Minibinder design against a putative crossover junction endodeoxyribonuclease

A tryptophan on a β-strand marked one end of the site on this target, a putative crossover junction endodeoxyribonuclease from a viral metagenome. The site also took in acidic loops and a helix bearing both hydrophobic and charged side chains. The 77-residue binder faced it with its second and third helices. All structures were predicted, and every effect on binding was computed from them rather than measured.

Target sequence: MNILSFDPALTTGWASLWHEMGEPIHIVSSGSFTLAKAGFGERMWDFSLRVGDLIILLKPTFVIAEEVTFAAKKGNHQVRRLHSGLRAIIALQTWKRRGMEANFMAASSARKTIGVGGGASKDEVAQHLKSMGLVEEQPVDWGNDNISDAIALGVALIKEIERDK

Starting binder: EEDFDDEVKELLKELEDDDDRDLDETLELIIKLVSQMIEALEKTKDKKYKKYLIKMIRRLAKAFAKVREKQREKAKQ

Predicted structure:
Amino acid sequence: MNILSFDPALTTGWASLWHEMGEPIHIVSSGSFTLAKAGFGERMWDFSLRVGDLIILLKPTFVIAEEVTFAAKKGNHQVRRLHSGLRAIIALQTWKRRGMEANFMAASSARKTIGVGGGASKDEVAQHLKSMGLVEEQPVDWGNDNISDAIALGVALIKEIERDK
Amino acid sequence: EEDFDDEVKELLKELEDDDDRDLDETLELIIKLVSQMIEALEKTKDKKYKKYLIKMIRRLAKAFAKVREKQREKAKQ
Repeated sequence: MNILSFDPALTTGWASLWHEMGEPIHIVSSGSFTLAKAGFGERMWDFSLRVGDLIILLKPTFVIAEEVTFAAKKGNHQVRRLHSGLRAIIALQTWKRRGMEANFMAASSARKTIGVGGGASKDEVAQHLKSMGLVEEQPVDWGNDNISDAIALGVALIKEIERDK
Repeated sequence: EEDFDDEVKELLKELEDDDDRDLDETLELIIKLVSQMIEALEKTKDKKYKKYLIKMIRRLAKAFAKVREKQREKAKQ
């Protein structure tokens, strides 16, 4: 299976994972991109092009992104509109390009699924992911929290898919 | 098992030039090659060939990102 995962924000992390049942998970490629300062519509268009490009290029079997939570730490209406818009674009591009629904998972659920404790540092999250037998096809920029979070979501989805079989 | 070395080598050689006239054609070729590599990756059981394909997909994904960045830079001018 071929997973494309996103941690959507103004700086978005993404990861492309390859997995076959009973084999190690491969991190094929990963990266991040930042939406330039612009009006809301121009930013949504830029995000749409970047997400669409990755889906077209990598042809994922599954797409996953971080779920939006509107808990007590939520920002103002403009912040909520941004985050909801980014997720809507991921869902739209996934449907348009692959004919499927995108998956969404809360960050806390992803951490629980991969076995990372609360309050873990970025190094502790990365170390835990590596302990799961991940194969880095090139060095991952583990210092970039956006990339680490995207990888965690993808690994969590793979584990859920394997559990449901 | 298909060998992509010559096609990838030619494509990466074209990217070394600062000539931007073929950027859209280069992106289309990258998409086509990655699509073929993904199809082969799903079919093969040969671990050595799988590793080769994953490495090539990674290299082409980086090349794709570079071409897109060049296009975005030109669109701002």

Each trial was compared with the parent, meaning the best design up to that point. Residues belong to the binder unless labelled as the target's.

Trial 1. Helix 3 received glutamate in place of Arg58, which lay against target Glu137 and Gln138, and tryptophan in place of Phe64, which rested on target Asp53 and Leu57. The pair was predicted to reduce affinity sharply. Glu58 hydrogen-bonded to target Ser29 and left target Glu137, while Trp64 kept the old partners. An acid near target Glu137 or an oversized ring may have outweighed the salt bridges gained elsewhere.

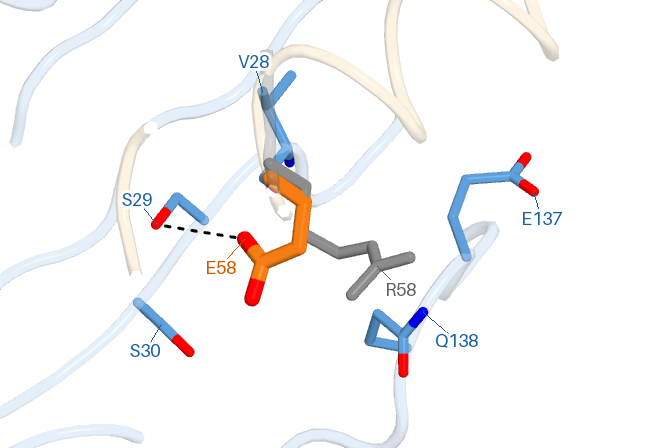
Glutamate in place of Arg58 near target Ser29, Glu137 and Gln138, with the old side chain gray, the new one orange and target residues blue. The close-ups each come from a single predicted structure, whose polar contacts are dashed; only those that persist from model to model count as bonds in the text.

Trial 2. Valine went in place of Ile31, a helix 2 residue touching target Ile56. Binding would probably be compromised by this swap, according to the prediction. Valine still reached target Ile56, but with one carbon fewer it may have buried less hydrophobic surface.

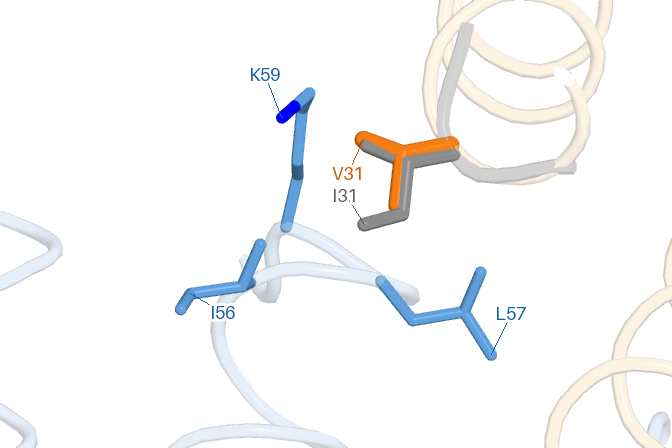
Valine in place of Ile31, with target Ile56, Leu57 and Lys59.

Trial 3. Arginine went in place of Lys51, which had no lasting target contact from its place on helix 3. The variant was modelled as an improved binder and became the parent. Arg51 only grazed target His26 and Glu137, and Arg58 came away from that glutamate. Such light contact explained little, though arginine's longer reach toward the acid may have helped.

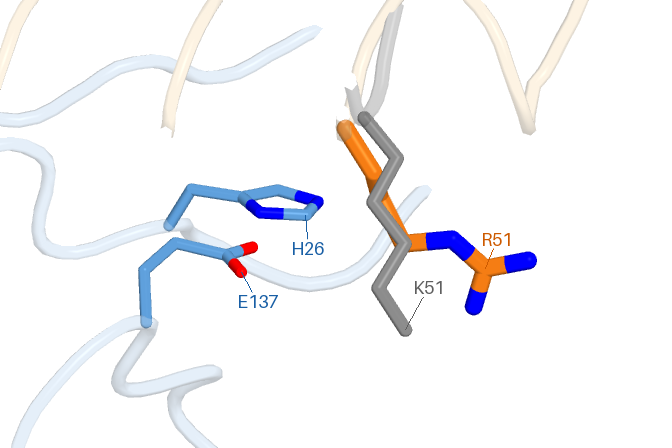
Arginine in place of Lys51, beside target His26 and Glu137.

Trial 4. Helix 3 took glutamine in place of Arg68, the salt-bridge partner of target Asp53. The computed interaction lost much of the parent's strength. The binder could no longer be placed reliably, suggesting that the charge pair anchored this end of the helix.

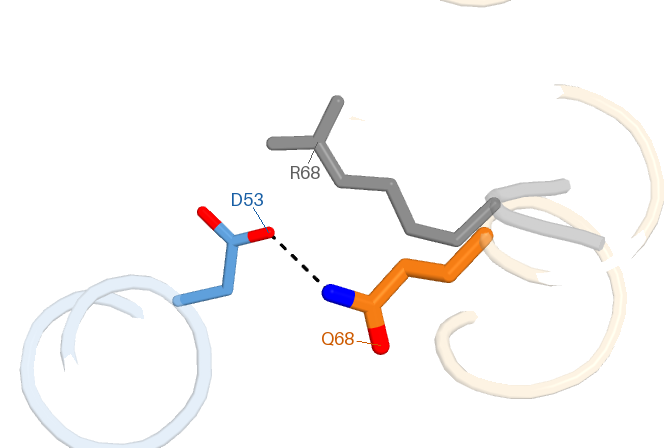
Glutamine in place of Arg68, with target Asp53.

Trial 5. The swaps were phenylalanine in place of Leu41, leucine in place of Lys47 and alanine in place of Arg68. Leu41 on helix 2 had rested on target Trp18, while Lys47 and Arg68 on helix 3 paired with target Glu23 and Asp53, respectively. The prediction was a large regression, with no dependable binding arrangement. Losing Arg68 may have sufficed, as in trial 4, so the other swaps could not be judged.

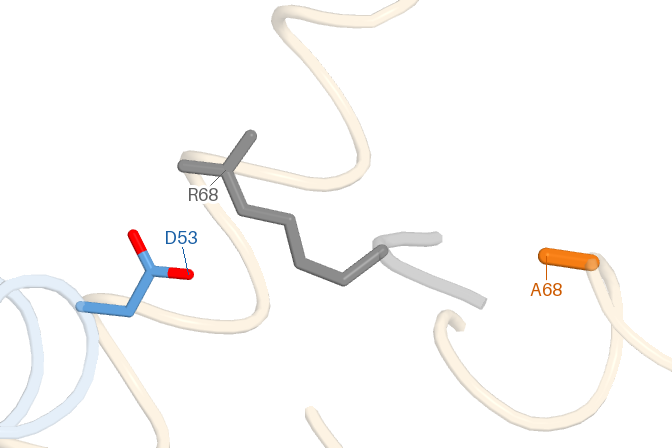
Alanine in place of Arg68 near target Asp53, with the variant overlaid on the parent's pose.

Trial 6. Helix 3 received methionine in place of Phe64, which covered target Asp53 and Leu57, and tyrosine in place of Arg72, which sat near the similarly charged target Arg50. The binder's predicted hold loosened greatly, and its position became uncertain. Losing the rigid ring at 64 may have cost more than any relief from repulsion, though the tyrosine could also have been responsible.

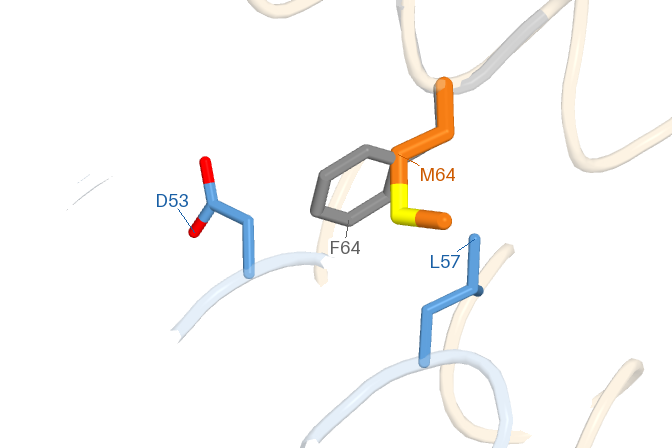
Methionine in place of Phe64 near target Asp53 and Leu57, superimposed on the parent's pose.

Trial 7. This variant carried leucine in place of Ile30, lysine in place of Arg51 and asparagine in place of Arg72. Ile30 had brushed target Leu57, Arg51 had grazed target His26 and Glu137, and Arg72 had neighboured target Arg50. Together the swaps were computed to be strongly affinity-reducing, and no trustworthy complex emerged. Undoing trial 3 probably contributed, but its share could not be separated.

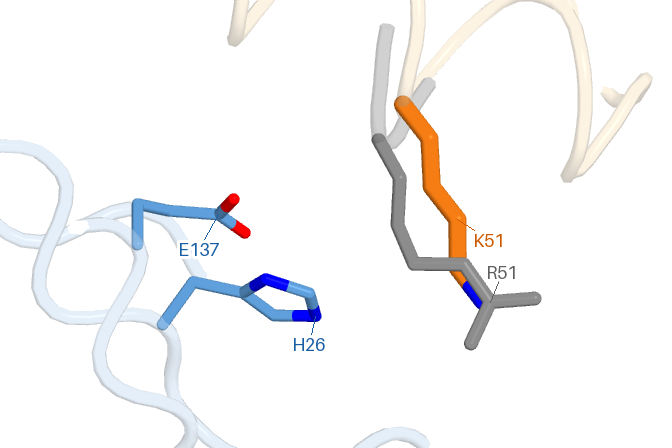
Lysine in place of Arg51, with target His26 and Glu137.

Trial 8. Asparagine went in place of Arg68, which formed the salt bridge to target Asp53. Binding was expected to be severely compromised. Asn68 hydrogen-bonded to that aspartate, as did Ser35 to target Lys59, while Glu42 left target Trp18. A neutral hydrogen bond apparently could not replace a long, positively charged side chain.

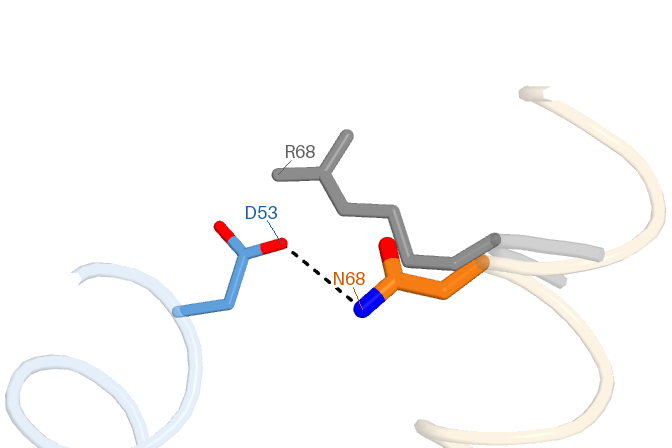
Asparagine in place of Arg68, beside target Asp53.

Trial 9. Helix 3 took arginine in place of Lys55, which lay against target Glu137, and threonine in place of Ala61, which scarcely reached target Ser29 and Leu57. The variant behaved as a better binder in the prediction, and both swaps were carried forward. Arg55 kept the same partner, Thr61 settled against target Trp14, Ser29 and Leu57, and Arg58 gained a hydrogen bond to the backbone of target Val28. Threonine plausibly filled space that alanine had left empty, although neither swap was tested alone.

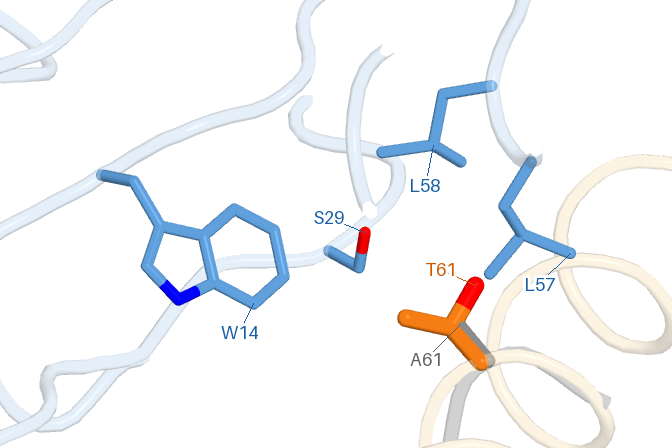
Threonine in place of Ala61, among target Trp14, Ser29, Leu57 and Leu58.

Trial 10. Asparagine went in place of Arg51, by now salt-bridged to target Glu137, and leucine in place of Arg72, still near target Arg50. The modelled interaction was far weaker than the parent's. Asn51 met target Glu137 with a hydrogen bond, and Leu72 just reached target Leu49. The lost charge pair was a likely cause, with a cost from Leu72 also possible.

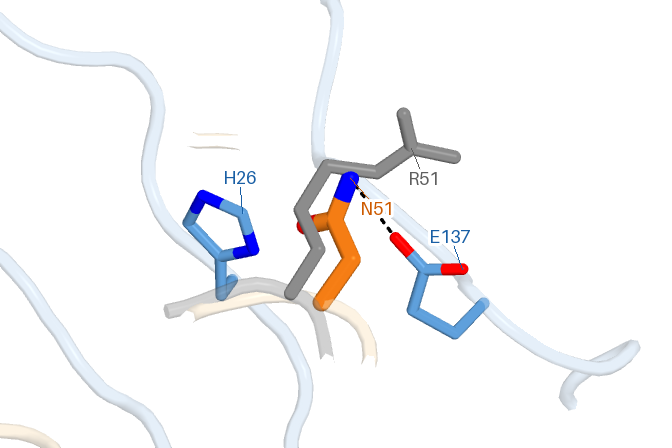
Asparagine in place of Arg51, near target His26 and Glu137.

Trial 11. Leucine went in place of Ile54, which lay on the target's strand residues His26 and Val28. The computed result was essentially no change, and the parent stayed. Leu54 added contacts with target Trp18 and Glu137, but Glu42 left that tryptophan and Arg58 lost its bond to target Val28. The gains and losses may have cancelled.

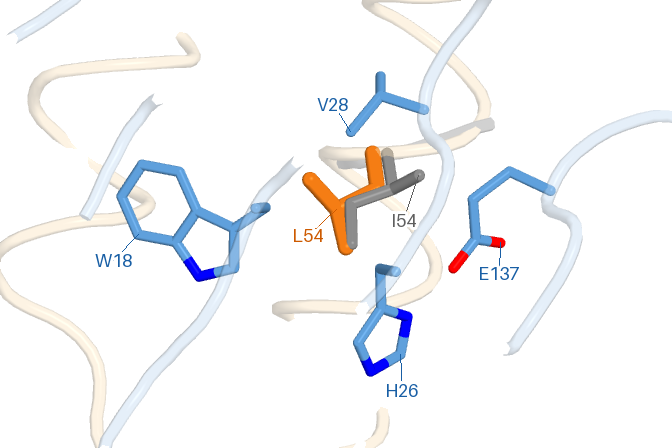
Leucine in place of Ile54, with target Trp18, His26, Val28 and Glu137.

Trial 12. Helix 2 received leucine in place of Val34, which sat against target Leu57. The predicted hold on the target loosened markedly, leaving no well-defined placement. The longer side chain may not have fitted where the binder and target helices met.

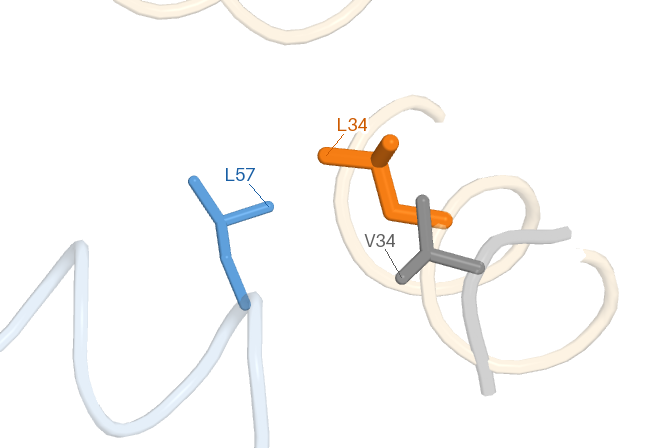
Leucine in place of Val34, beside target Leu57.

Trial 13. Lysine went in place of Ile30, a helix 2 residue in glancing contact with target Leu57. The swap was predicted to lower affinity greatly. Lys30 kept that light touch, but Thr61 left target Trp14, Arg51 no longer pressed against target Glu137, and Arg58 lost its bond to target Val28. These distant changes suggested that a charge at this hydrophobic position shifted how the binder sat.

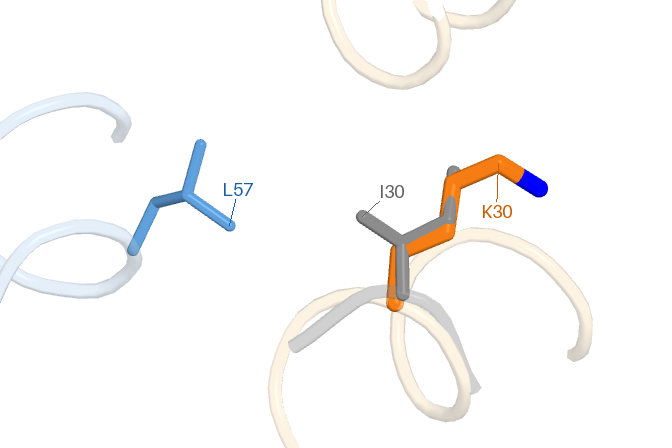
Lysine in place of Ile30, near target Leu57.

Trial 14. The swaps were phenylalanine in place of Leu41, methionine in place of Lys50 and alanine in place of Arg51. Leu41 had touched target Trp18, while Lys50 and Arg51 formed salt bridges with target Glu20 and Glu137, respectively. The prediction indicated that binding would be badly compromised, and it gave no reliable docking. Removing two charges facing the acidic loops was a plausible cause, as was crowding by the phenylalanine.

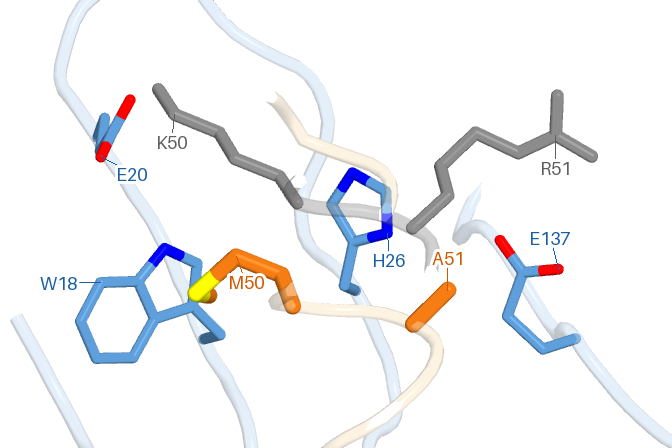
Alanine in place of Arg51 and methionine in place of Lys50, laid onto the parent's pose, with target Trp18, Glu20, His26 and Glu137.

Trial 15. This variant had valine in place of Glu14, tyrosine in place of Leu33 and glycine in place of Arg58. The first two, on helices 1 and 2, had no persistent target contact, whereas Arg58 bonded to the backbone of target Val28 and lay against target Glu137 and Gln138. The variant was modelled as an improved binder and became the parent. Val14 and Tyr33 stayed off the interface, and Gly58 only skimmed it. Ile54 reached target Trp18 as Glu42 left it, and Arg55 gained a backbone hydrogen bond with target Gln138. Removing the long side chain may have let helix 3 settle closer, though the other swaps could have acted through the binder's fold.

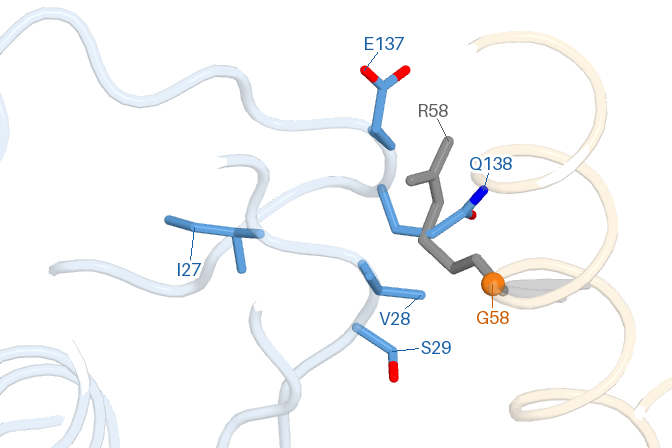
Glycine in place of Arg58, with target Val28, Ser29, Glu137 and Gln138.

Trial 16. Alanine went in place of Ser35, which lightly touched target Lys59 from helix 2, and threonine in place of Lys45, a loop residue without a regular target partner. The computed interaction kept about the parent's strength, and neither swap was retained. Ala35 sat more fully against target Lys59 and Thr45 remained uninvolved, suggesting that both were modest, peripheral changes.

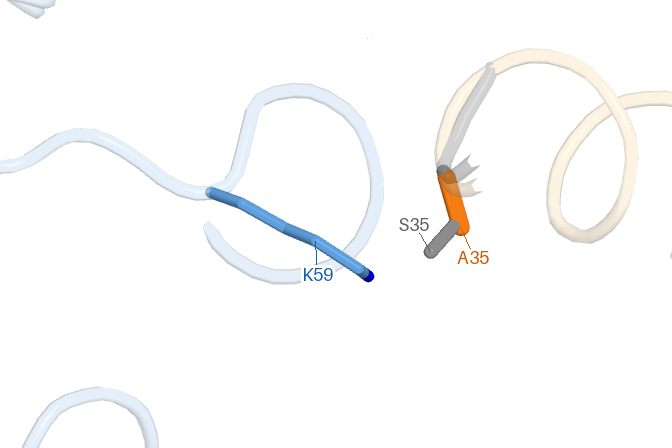
Alanine in place of Ser35, beside target Lys59.

Trial 17. The swaps were isoleucine in place of Val34, valine in place of Ile38 and isoleucine in place of Thr61. Val34 had touched target Leu57, Ile38 had met target Leu58 and Lys59, and Thr61 had rested on target Trp14, Ser29 and Leu57. The result was a steep predicted regression. Val38 lost its contacts, while both isoleucines kept theirs and Ile61 added target Leu58. Shortening residue 38 may have opened a gap, or added bulk may have crowded target Leu57.

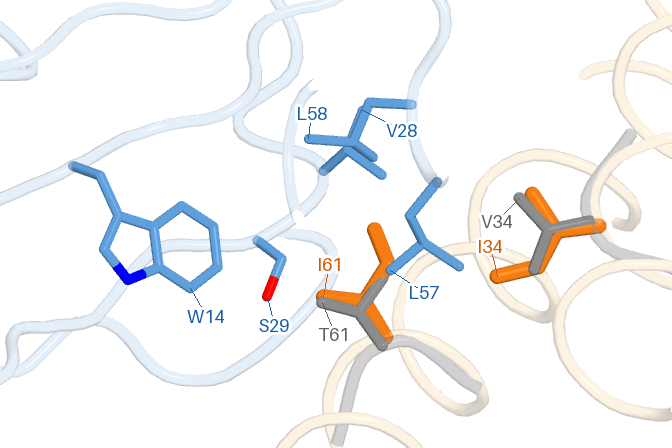
Isoleucine in place of both Thr61 and Val34, with target Trp14, Ser29, Leu57 and Leu58.

Trial 18. Methionine went in place of Leu41, which rested on target Trp18, and phenylalanine in place of Arg59, which brushed target Gln138 from helix 3. The modelled hold loosened. Both new residues kept the old partners, and Lys62 gained a hydrogen bond to the backbone of target Ser30, so the contacts did not explain the decline.

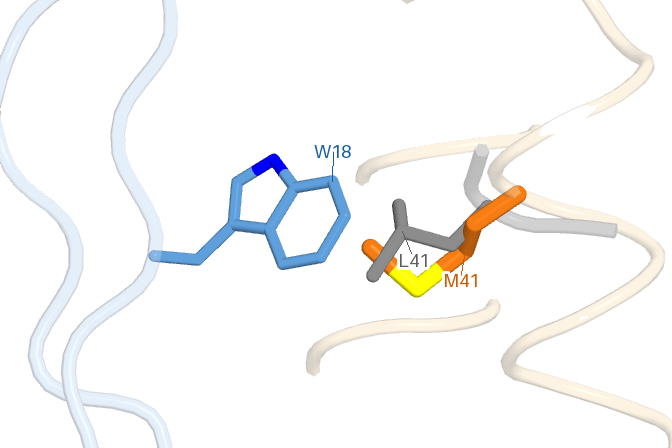
Methionine in place of Leu41, beside target Trp18.

The best design came from trial 15 and was predicted to bind far better than the start. It carried Arg51 from trial 3, Arg55 and Thr61 from trial 9, and its own Val14, Tyr33 and Gly58, and its interface was modelled with confidence.

Final binder: EEDFDDEVKELLKVLEDDDDRDLDETLELIIKYVSQMIEALEKTKDKKYKRYLIRMIGRLTKAFAKVREKQREKAKQ

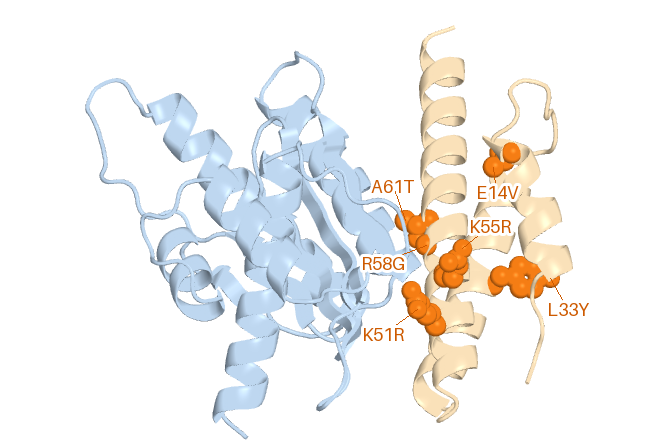
The whole final complex, with the target pale blue, the binder pale orange and side chains that differ from the start as orange spheres.

The predictions favored a closely fitted hydrophobic centre. Val34 and Phe64 covered target Leu57, Ile38 met target Leu58, Leu41 and Ile54 shared target Trp18, and Ile57 lay on target Val28. Leucine served about as well as isoleucine at 54, but leucine at 34, valine at 31 and lysine at 30 were each disfavored. Threonine at 61 and glycine at 58 accompanied gains, whereas isoleucine at 61, glutamate at 58 and replacements at 38, 41 and 64 accompanied losses, always alongside other swaps.

Around that centre, the predictions favored long, positive side chains facing the target's acids: Lys47 for target Glu23, Lys50 for target Glu20, Arg51 for target Glu137 and Arg68 for target Asp53, with Arg55 bonding to target Gln138. Single swaps supported arginine at 51 and especially at 68, where neutral residues were the clearest thing to avoid. Even Arg72, beside the like charge of target Arg50, was never replaced in a variant that came out ahead.